# A nanobody against a Flavobacterium DUF7660 family protein

The starting design is a 124-residue nanobody (VHH) modelled against a DUF7660 family protein from Flavobacterium. All structures and binding effects described here are computed, and none is measured. Residues are numbered sequentially along each chain, not by an antibody scheme.

Target sequence: MENELYNKQITSREDFVEFLKLLHKYYTSKPEDWENKTLESFLKALSDYAEDIPECYKNTKQYRSPDTADWQVFGDMLRGAIVYE

Starting binder: QVQLQESGGGLVQAGGSLRLSCAASGRTSSLLIVGWFRQAPGKEREFVATVYLLYGGIVYADFVKGRFTLSRDNAKNMVYLQMNSLKPEDTAVYYCGASNSPKLYNRPEGYKYWGQGTQVTVSS

In silico complex, binder last:
């Protein structure tokens, strides 16, 4: 389960660009790991998870604000959208 | 498919400790939460604790504070529940559950996969 995509810290625009490349590589190399394999399903999962992520952070007492534009929050949303239902 | 297997249950005297393990196998990349529930005879499954796999955040039921600690080993796909200061009312079958739908993290209905359970018995 551990891999570079899931472990990458995303603290800058440059980090986010690298994260997006890893995300693309993951889809092309292991599409079977994605629950949301179509553009339609991925966009639906992304919007749903983005709406729900503040509750997830609150539930675990994270100090990160989901309402402040933050590269890590964007990355968290994209990672979740791979499988979120 | 995801398979979950609990272990580590047993008989222990009040005040004692146990560590439960949950081994996950199969399509574990599809999971966003793994949690523990317990069920005493004649009662509904009760939320104990859950970990959010993407960022490691943990939430505990109110009754657990200070006594149980959830941890994980991602390399081994293992989740652990360390239970200290056990009381007779902690006697139950403990179940590991997993899901990709974390909104109902504290409800059994929110979990798609379950283990068979491990019995914990705390004698007075």
């Amino acid at each position: 389960m551990e891999n570079e995509l899931y472990n990458k810290q995303i603290t800058s625009r440059e980090d986010f660009v690298e994260f997006l490349k890893l995300l693309h590589k993951y889809y092309t190399s292991k599409p079977e790991d994605w629950e949301n394999k179509t553009l339609e399903s991925f966009l639906k999962a992304l919007s749903d998870y983005a709406e729900d992520i503040p509750e997830c952070y609150k539930n675990t007492k994270q100090y990160r604000s989901p309402d402040t534009a933050d590269w890590q929050v964007f990355g968290d949303m994209l990672r979740g959208a791979i499988v979120y239902e | 498919q995801v398979q979950l297997q609990e272990s580590g249950g047993g008989l222990v005297q009040a005040g004692g400790s146990l560590r439960l393990s949950c081994a996950a196998s199969g399509r574990t990349s599809s999971l966003l939460i793994v949690g523990w529930f317990r069920q005493a005879p004649g009662k509904e499954r009760e939320f104990v604790a859950t970990v959010y796999l993407l960022y490691g955040g943990i939430v505990y039921a109110d009754f657990v504070k200070g006594r149980f600690t959830l941890s994980r080993d991602n390399a081994k796909n293992m989740v652990y529940l360390q239970m200290n200061s056990l009381k007779p009312e902690d006697t139950a079958v403990y179940y590991c559950g997993a899901s990709n739908s974390p909104k109902l993290y504290n409800r059994p209905e929110g979990y798609k996969y379950w283990g068979q359970g491990t019995q914990v018995t705390v004698s007075s």

All three binder loops engage the target. In CDR1, Arg27 forms a salt bridge with target Glu35 and a hydrogen bond to the backbone of target Glu32, though it lies near the like-charged target Lys37. Binder Ser30 rests on target Glu35, and binder Leu32 on target Val83 and Tyr84.

In CDR2, Tyr52, Tyr55 and Val59 cover the target's helical stretch around Cys56, Asn59 and Thr60, while binder Leu54 reaches target Tyr6 and Arg79.

In CDR3, Asn100, Ser101 and Pro102 follow the target's C-terminal residues, Val83 to Glu85. Binder Lys103 and Lys112 form salt bridges with target Asp52 and Glu85 respectively, and binder Tyr105 leans on target Asn59.

Every replacement is in the binder, and each candidate is built on and compared with the incumbent, the best design up to that point.

## Arg27→Lys + Leu32→Tyr + Ser101→Arg

Predicted binding after Arg27→Lys + Leu32→Tyr + Ser101→Arg is far worse than the incumbent's. The candidate has no reliable placement on the target. Lysine keeps the charge that pairs with target Glu35, but the other replacements add bulk beside target Val83, Tyr84 and Glu85. Crowding is plausible, though no single replacement can be blamed.

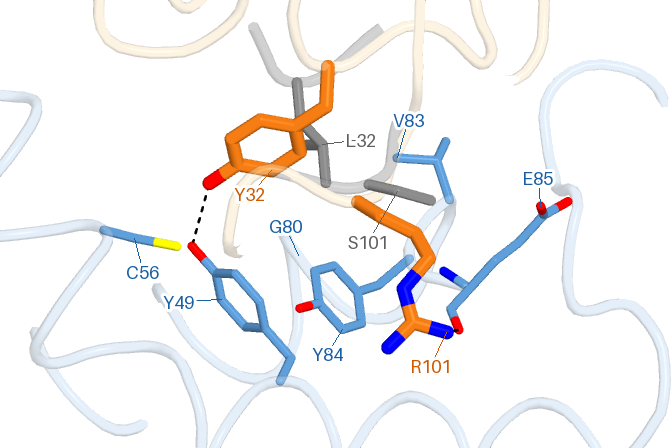
Leu32→Tyr and Ser101→Arg near target Val83, Tyr84 and Glu85, with old side chains gray, new ones orange and target residues blue. In every panel, a dashed line is a polar contact in that particular model; a bond that most other predictions lack is treated as absent in the text.

## Asn100→Tyr

This candidate carries Asn100→Tyr, which sharply diminishes predicted binding. Asparagine hydrogen-bonds to target Glu85 and the backbone of target Val83, and its own backbone pairs with that of Glu85. Tyrosine leaves the binding mode uncertain, probably because a large ring cannot reproduce the short amide's geometry.

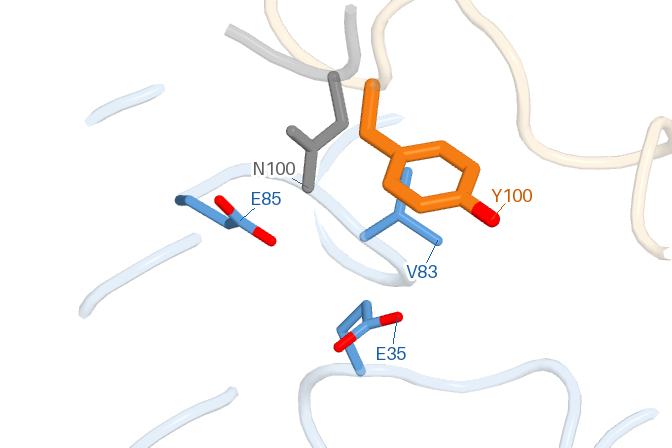
Asn100→Tyr with target Glu35, Val83 and Glu85.

## Tyr52→Asn

Tyr52→Asn hurts computed binding badly. The tyrosine lies against target Cys56 and Thr60 and hydrogen-bonds to target Asn59. Asparagine is polar too, but likely lacks the reach and surface to do both jobs, and no dependable complex emerges.

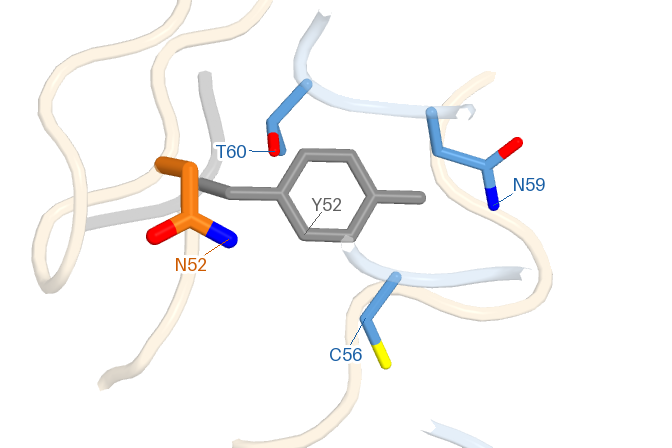
Tyr52→Asn with target Cys56, Asn59 and Thr60.

## Tyr105→Asp

Tyr105→Asp is predicted to be strongly unfavorable for binding. The ring that rests on target Asn59 gives way to a short carboxylate, and the binder's position becomes unclear. Lost packing may contribute, as may negative charge near target Asp52 and Glu55.

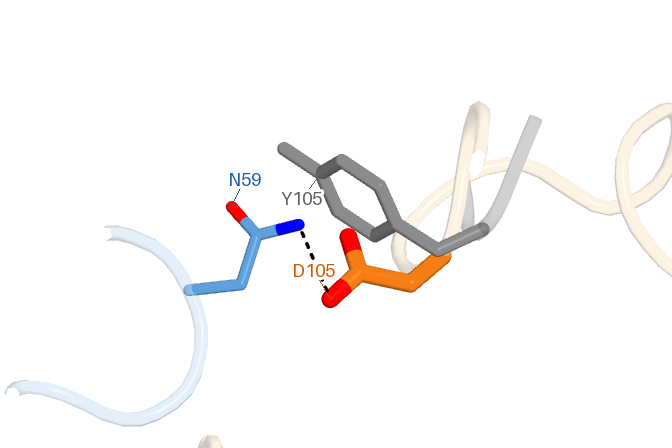
Tyr105→Asp with target Asn59.

## Leu54→Ala + Val59→His + Tyr105→Phe

In the model, Leu54→Ala + Val59→His + Tyr105→Phe appears to impair binding severely. Alanine removes most of the side chain that meets target Tyr6 and Arg79, while the other replacements alter both residues resting on target Asn59. With no trustworthy pose, their effects cannot be separated.

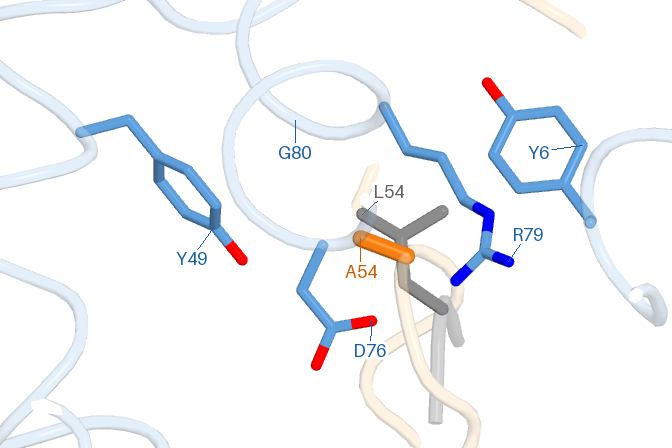
Leu54→Ala with target Tyr6, Tyr49, Asp76, Arg79 and Gly80.

## Leu54→Tyr

Predicted binding after Leu54→Tyr is worse than the incumbent's. Leucine fits against target Tyr6 and Arg79, whereas the tyrosine candidate cannot be placed with confidence. A longer, rigid side chain with a polar tip may suit this space less well.

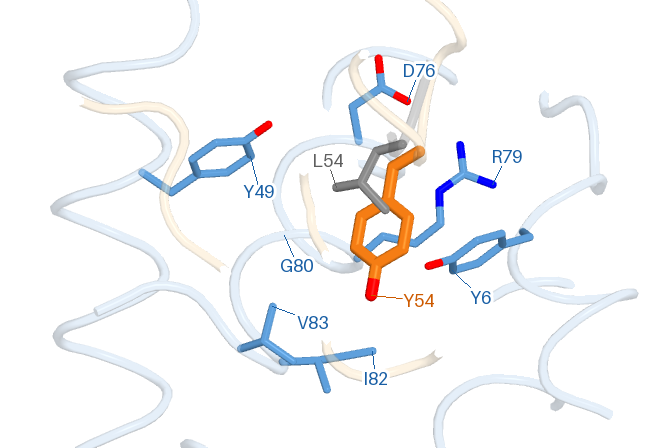
Leu54→Tyr with target Tyr6, Tyr49, Arg79 and Val83, among others.

## Gly57→Asn

Here the replacement is Gly57→Asn, and modelled binding is greatly diminished by it. Glycine only grazes target Thr60 and Gln62, so lost contacts hardly explain why the complex becomes uncertain. The loop may need a backbone shape or clearance that glycine allows.

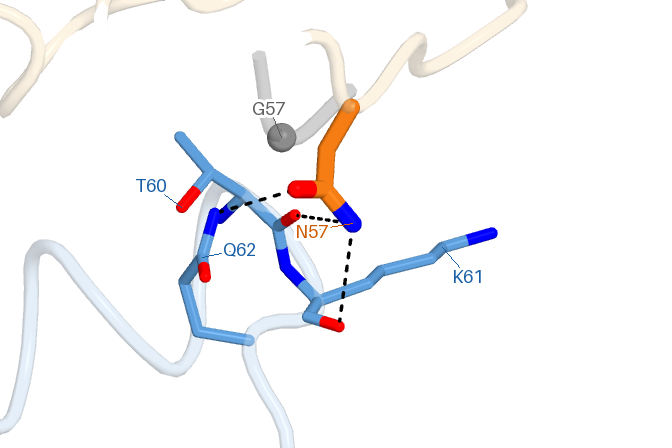
Gly57→Asn with target Thr60, Lys61 and Gln62.

## Arg27→Ser + Asn100→Asp + Ser101→His

Arg27→Ser + Asn100→Asp + Ser101→His hurts predicted binding heavily, leaving no credible pose. Serine cannot keep the salt bridge to target Glu35. Aspartate trades a hydrogen-bond donor for negative charge beside target Glu85, and histidine replaces a serine that bonds to that residue's backbone. Any of these could matter.

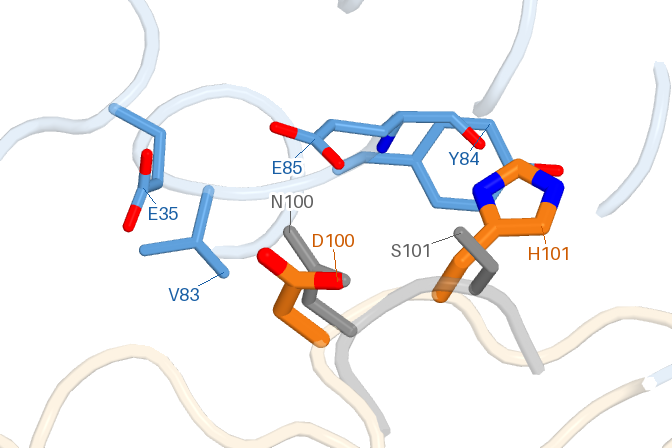
Asn100→Asp and Ser101→His, laid onto the incumbent's pose, with target Glu35, Val83, Tyr84 and Glu85.

## Tyr52→His

Tyr52→His is computed to be highly unfavorable for binding. Histidine keeps a ring, yet like asparagine it yields no settled complex. Together they suggest that tyrosine's full length is needed to cover target Cys56 and Thr60 while bonding to Asn59.

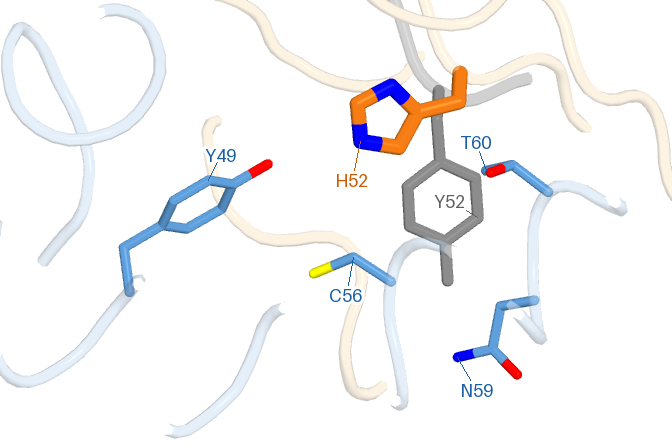
Tyr52→His with target Tyr49, Cys56, Asn59 and Thr60.

## Pro102→Phe

Pro102→Phe appears to improve predicted binding greatly. Proline meets only target Tyr84, whereas phenylalanine also reaches target Tyr49, Asp52 and Cys56. The ring seems to fill a largely hydrophobic recess between the helix and the C-terminal tail.

The surroundings adjust. Binder Ser30 gains packing with target Val83, binder Tyr52 with target Asn59, and binder Tyr105 with target Glu55. Binder Leu54 loses target Arg79, and binder Tyr55 loses target Tyr57 and its hydrogen bond to the Cys56 backbone. This candidate becomes the incumbent, so Phe102 is carried forward.

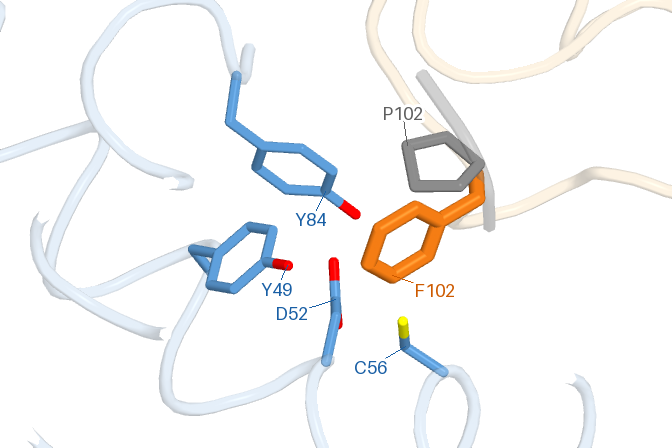
Pro102→Phe with target Tyr49, Asp52, Cys56 and Tyr84.

## Ser30→Arg + Asn100→Tyr + Ser101→Asn

After Ser30→Arg + Asn100→Tyr + Ser101→Asn, predicted binding is worse than the incumbent's. Arg30 keeps contact with target Val83 but points toward target Glu2 and Tyr6 instead of Glu35. Binder Tyr100 and Asn101 still lie along the target's tail, without their predecessors' hydrogen bonds to its backbone. That loss may explain the decline.

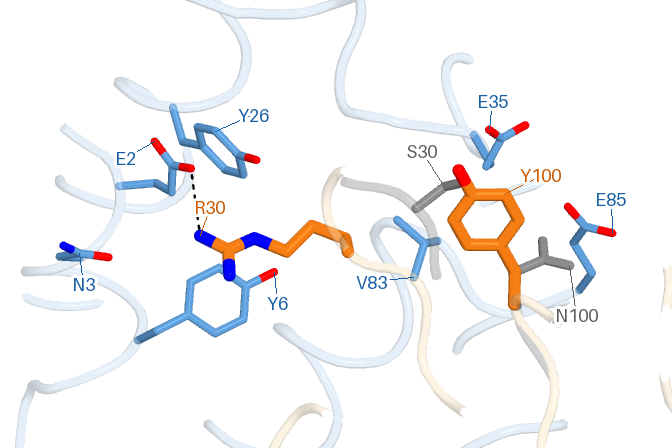
Asn100→Tyr and Ser30→Arg with target Glu2, Tyr6, Glu35, Val83 and Glu85, among others.

## Asn100→Tyr + Phe102→Ile + Tyr105→Leu

This candidate combines Asn100→Tyr + Phe102→Ile + Tyr105→Leu, and computed binding falls steeply. It removes the amide that bonds to target Val83, the ring between target Tyr49 and Tyr84, and the ring on target Glu55. The resulting pose is too uncertain to show whether aliphatic side chains could stand in for either ring.

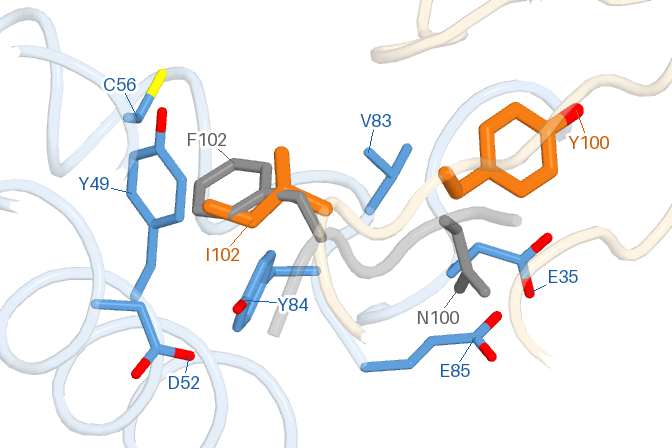
Phe102→Ile and Asn100→Tyr with target Tyr49, Cys56, Val83, Tyr84 and Glu85, among others.

## Gly57→Asn + Phe102→Ser + Lys103→Arg

Gly57→Asn + Phe102→Ser + Lys103→Arg does great harm to predicted binding, and no convincing arrangement is found. Arginine retains the positive charge beside target Asp52. Serine, however, would leave the recess by target Tyr49 mostly empty, and the glycine replacement has already fared poorly alone, making those the likelier causes.

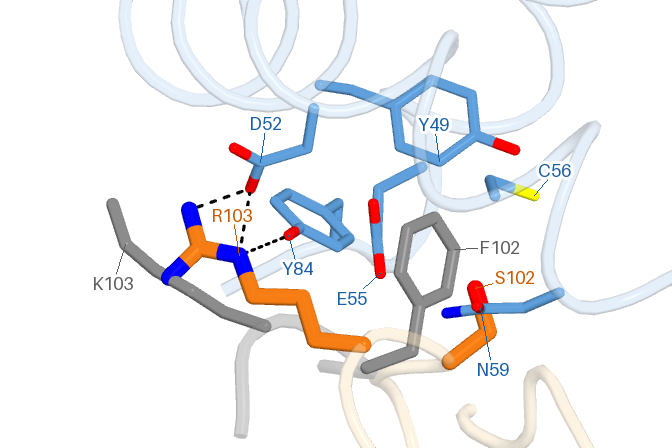
Lys103→Arg and Phe102→Ser with target Tyr49, Asp52, Glu55, Cys56 and Tyr84, among others.

## Asn100→Tyr, with Phe102 present

On this incumbent, Asn100→Tyr is predicted to be very unfavorable for binding. The ring rests on target Glu35 and Val83, but the hydrogen bonds to the Val83 and Glu85 backbone disappear. Binder Ser30 loses contact with target Glu35, while binder Lys112 gains a salt bridge to it. The new contacts apparently cannot make up for those hydrogen bonds.

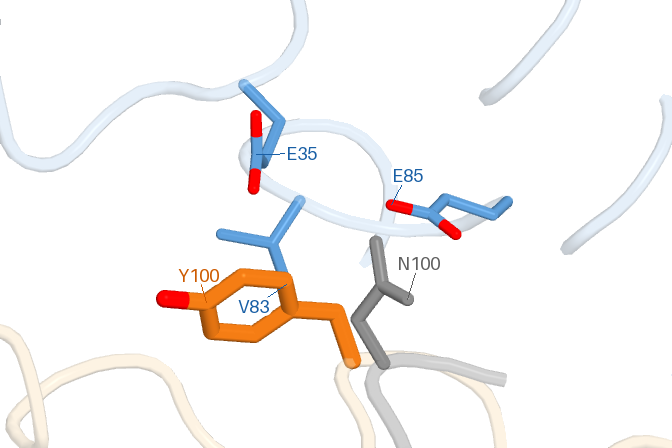
Asn100→Tyr with target Glu35, Val83 and Glu85.

## Tyr55→Phe + Asn100→Gly + Phe102→Ser

Tyr55→Phe + Asn100→Gly + Phe102→Ser appears to impair modelled binding. Phe55 keeps target Thr60 and Gln62, exchanging Cys56 for Tyr57 and Asp76. Binder Gly100 retains backbone pairing with target Glu85 but loses the bond to Val83, and binder Ser102 merely brushes the recess.

Binder Tyr105 regains target Asn59, while binder Ser30 loses its packing and Ser101 its hydrogen bond. Shrinking the CDR3 side chains is a reasonable suspect, though not an isolated one.

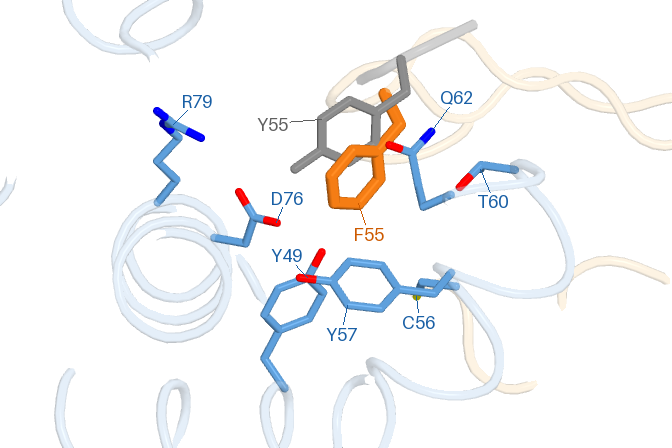
Tyr55→Phe with target Cys56, Tyr57, Thr60, Gln62 and Asp76, among others.

## Tyr105→Asp, with Phe102 present

With Tyr105→Asp, binding is expected to be worse than the incumbent's. Tyrosine now rests on target Glu55, whereas aspartate makes only glancing contact with target Asn59. As before, a short acidic side chain seems a poor match for an acidic helix face.

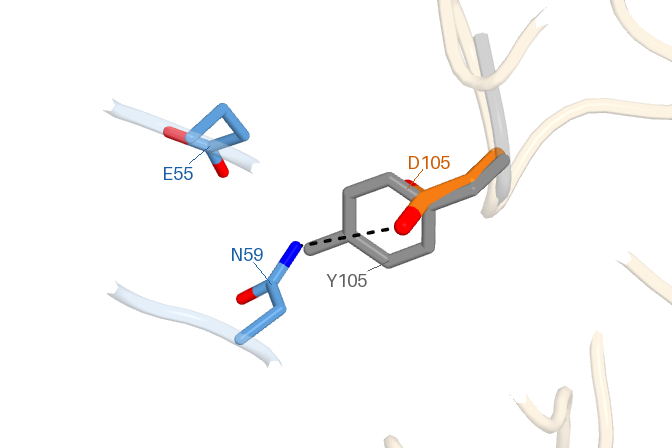
Tyr105→Asp with target Glu55 and Asn59.

## Leu54→Asn + Val59→Ile + Lys112→Arg

Here Leu54→Asn + Val59→Ile + Lys112→Arg is examined, and predicted binding is diminished. Ile59 preserves packing on target Asn59, and binder Arg112 adds a salt bridge to target Glu35 while keeping Glu85. However, binder Asn54 leaves target Tyr6 and only skims Tyr49 and Cys56, and binder Tyr105 loses target Glu55. The lost packing may outweigh the added charge pair.

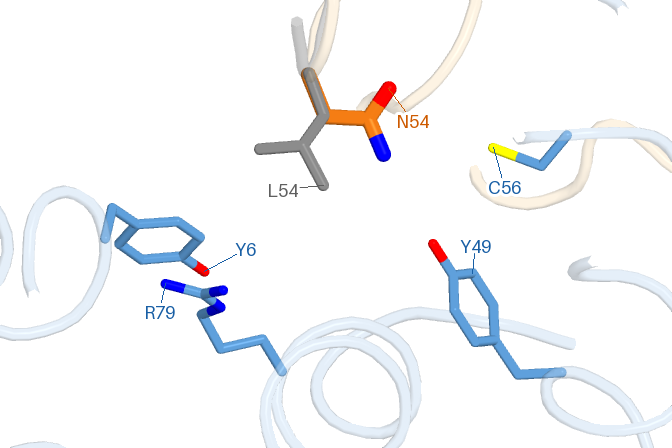
Leu54→Asn with target Tyr6, Tyr49, Cys56 and Arg79.

## Ser30→Arg + Tyr55→Pro + Ser101→Asn

Ser30→Arg + Tyr55→Pro + Ser101→Asn helps predicted binding. This time Arg30 forms a salt bridge with target Glu35 and a hydrogen bond to the Glu32 backbone, keeping Val83 but approaching Lys37. Binder Arg27 is no longer near that lysine, and binder Ser29 gains contact with target Asp33.

Binder Pro55 retains target Thr60 and Gln62 but gives up Cys56. Binder Asn101 stays against target Tyr84 and Glu85 without serine's hydrogen bond. Binder Lys112 adds packing on target Glu85, binder Asn100 loses its backbone pairing there, and binder Tyr105 leaves target Glu55.

Closer engagement of the target's acidic loop may drive the gain, but no replacement is tested alone, and Arg30 with Asn101 also appears in an earlier, poorer candidate. All three replacements are carried forward.

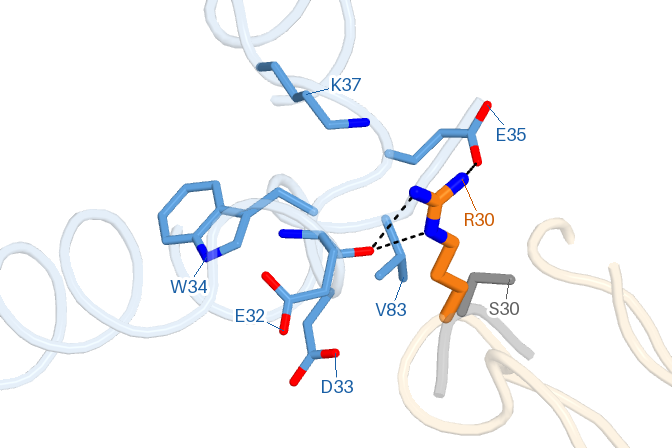
Ser30→Arg with target Glu32, Asp33, Glu35, Lys37 and Val83, among others.

## The resulting design

The best design overall carries Ser30→Arg + Tyr55→Pro + Ser101→Asn + Pro102→Phe. Its predicted binding is far better than that of the starting design, and its modelled interface is moderately confident.

Final binder: QVQLQESGGGLVQAGGSLRLSCAASGRTSRLLIVGWFRQAPGKEREFVATVYLLPGGIVYADFVKGRFTLSRDNAKNMVYLQMNSLKPEDTAVYYCGASNNFKLYNRPEGYKYWGQGTQVTVSS

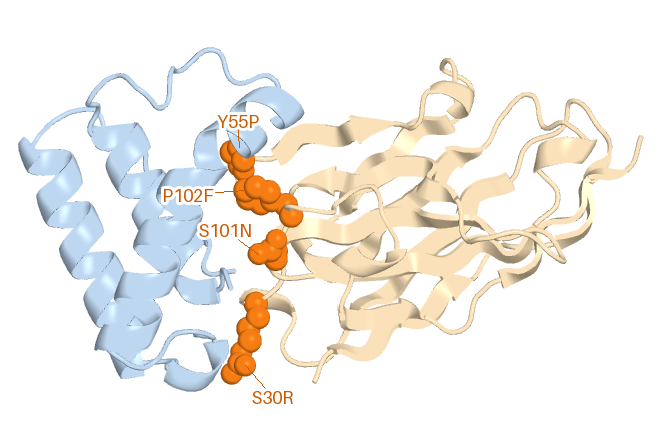
The whole final complex, with the target pale blue, the binder pale orange and side chains that differ from the start as orange spheres.

## What this target wants from a binder

The predictions favor an aromatic ring at binder position 102, between target Tyr49, Asp52, Cys56 and Tyr84. Phenylalanine there is the only replacement that improves predicted binding by itself.

They also favor keeping binder Asn100, whose compact amide bonds to the target Val83 backbone, and binder Tyr52, which covers target Cys56 and Thr60 and bonds to Asn59. Binder position 54 appears to suit a medium hydrophobic side chain against target Tyr6, position 57 glycine, and position 105 tyrosine over aspartate. Binder Leu32 and Val59 supply further packing, though neither is tested alone.

Around this core, the best model sets binder Arg30, Lys103 and Lys112 against target Glu35, Asp52 and Glu85 respectively, with binder Arg27 bonded to the target Glu32 backbone. Proline at binder position 55 and asparagine at 101 are accommodated in that combination.

The predictions argue against tyrosine at binder positions 54 and 100, shorter polar residues at 52, asparagine at 57 and aspartate at 105. They also discourage giving up packing or hydrogen bonds to the target's tail for the sake of an extra salt bridge.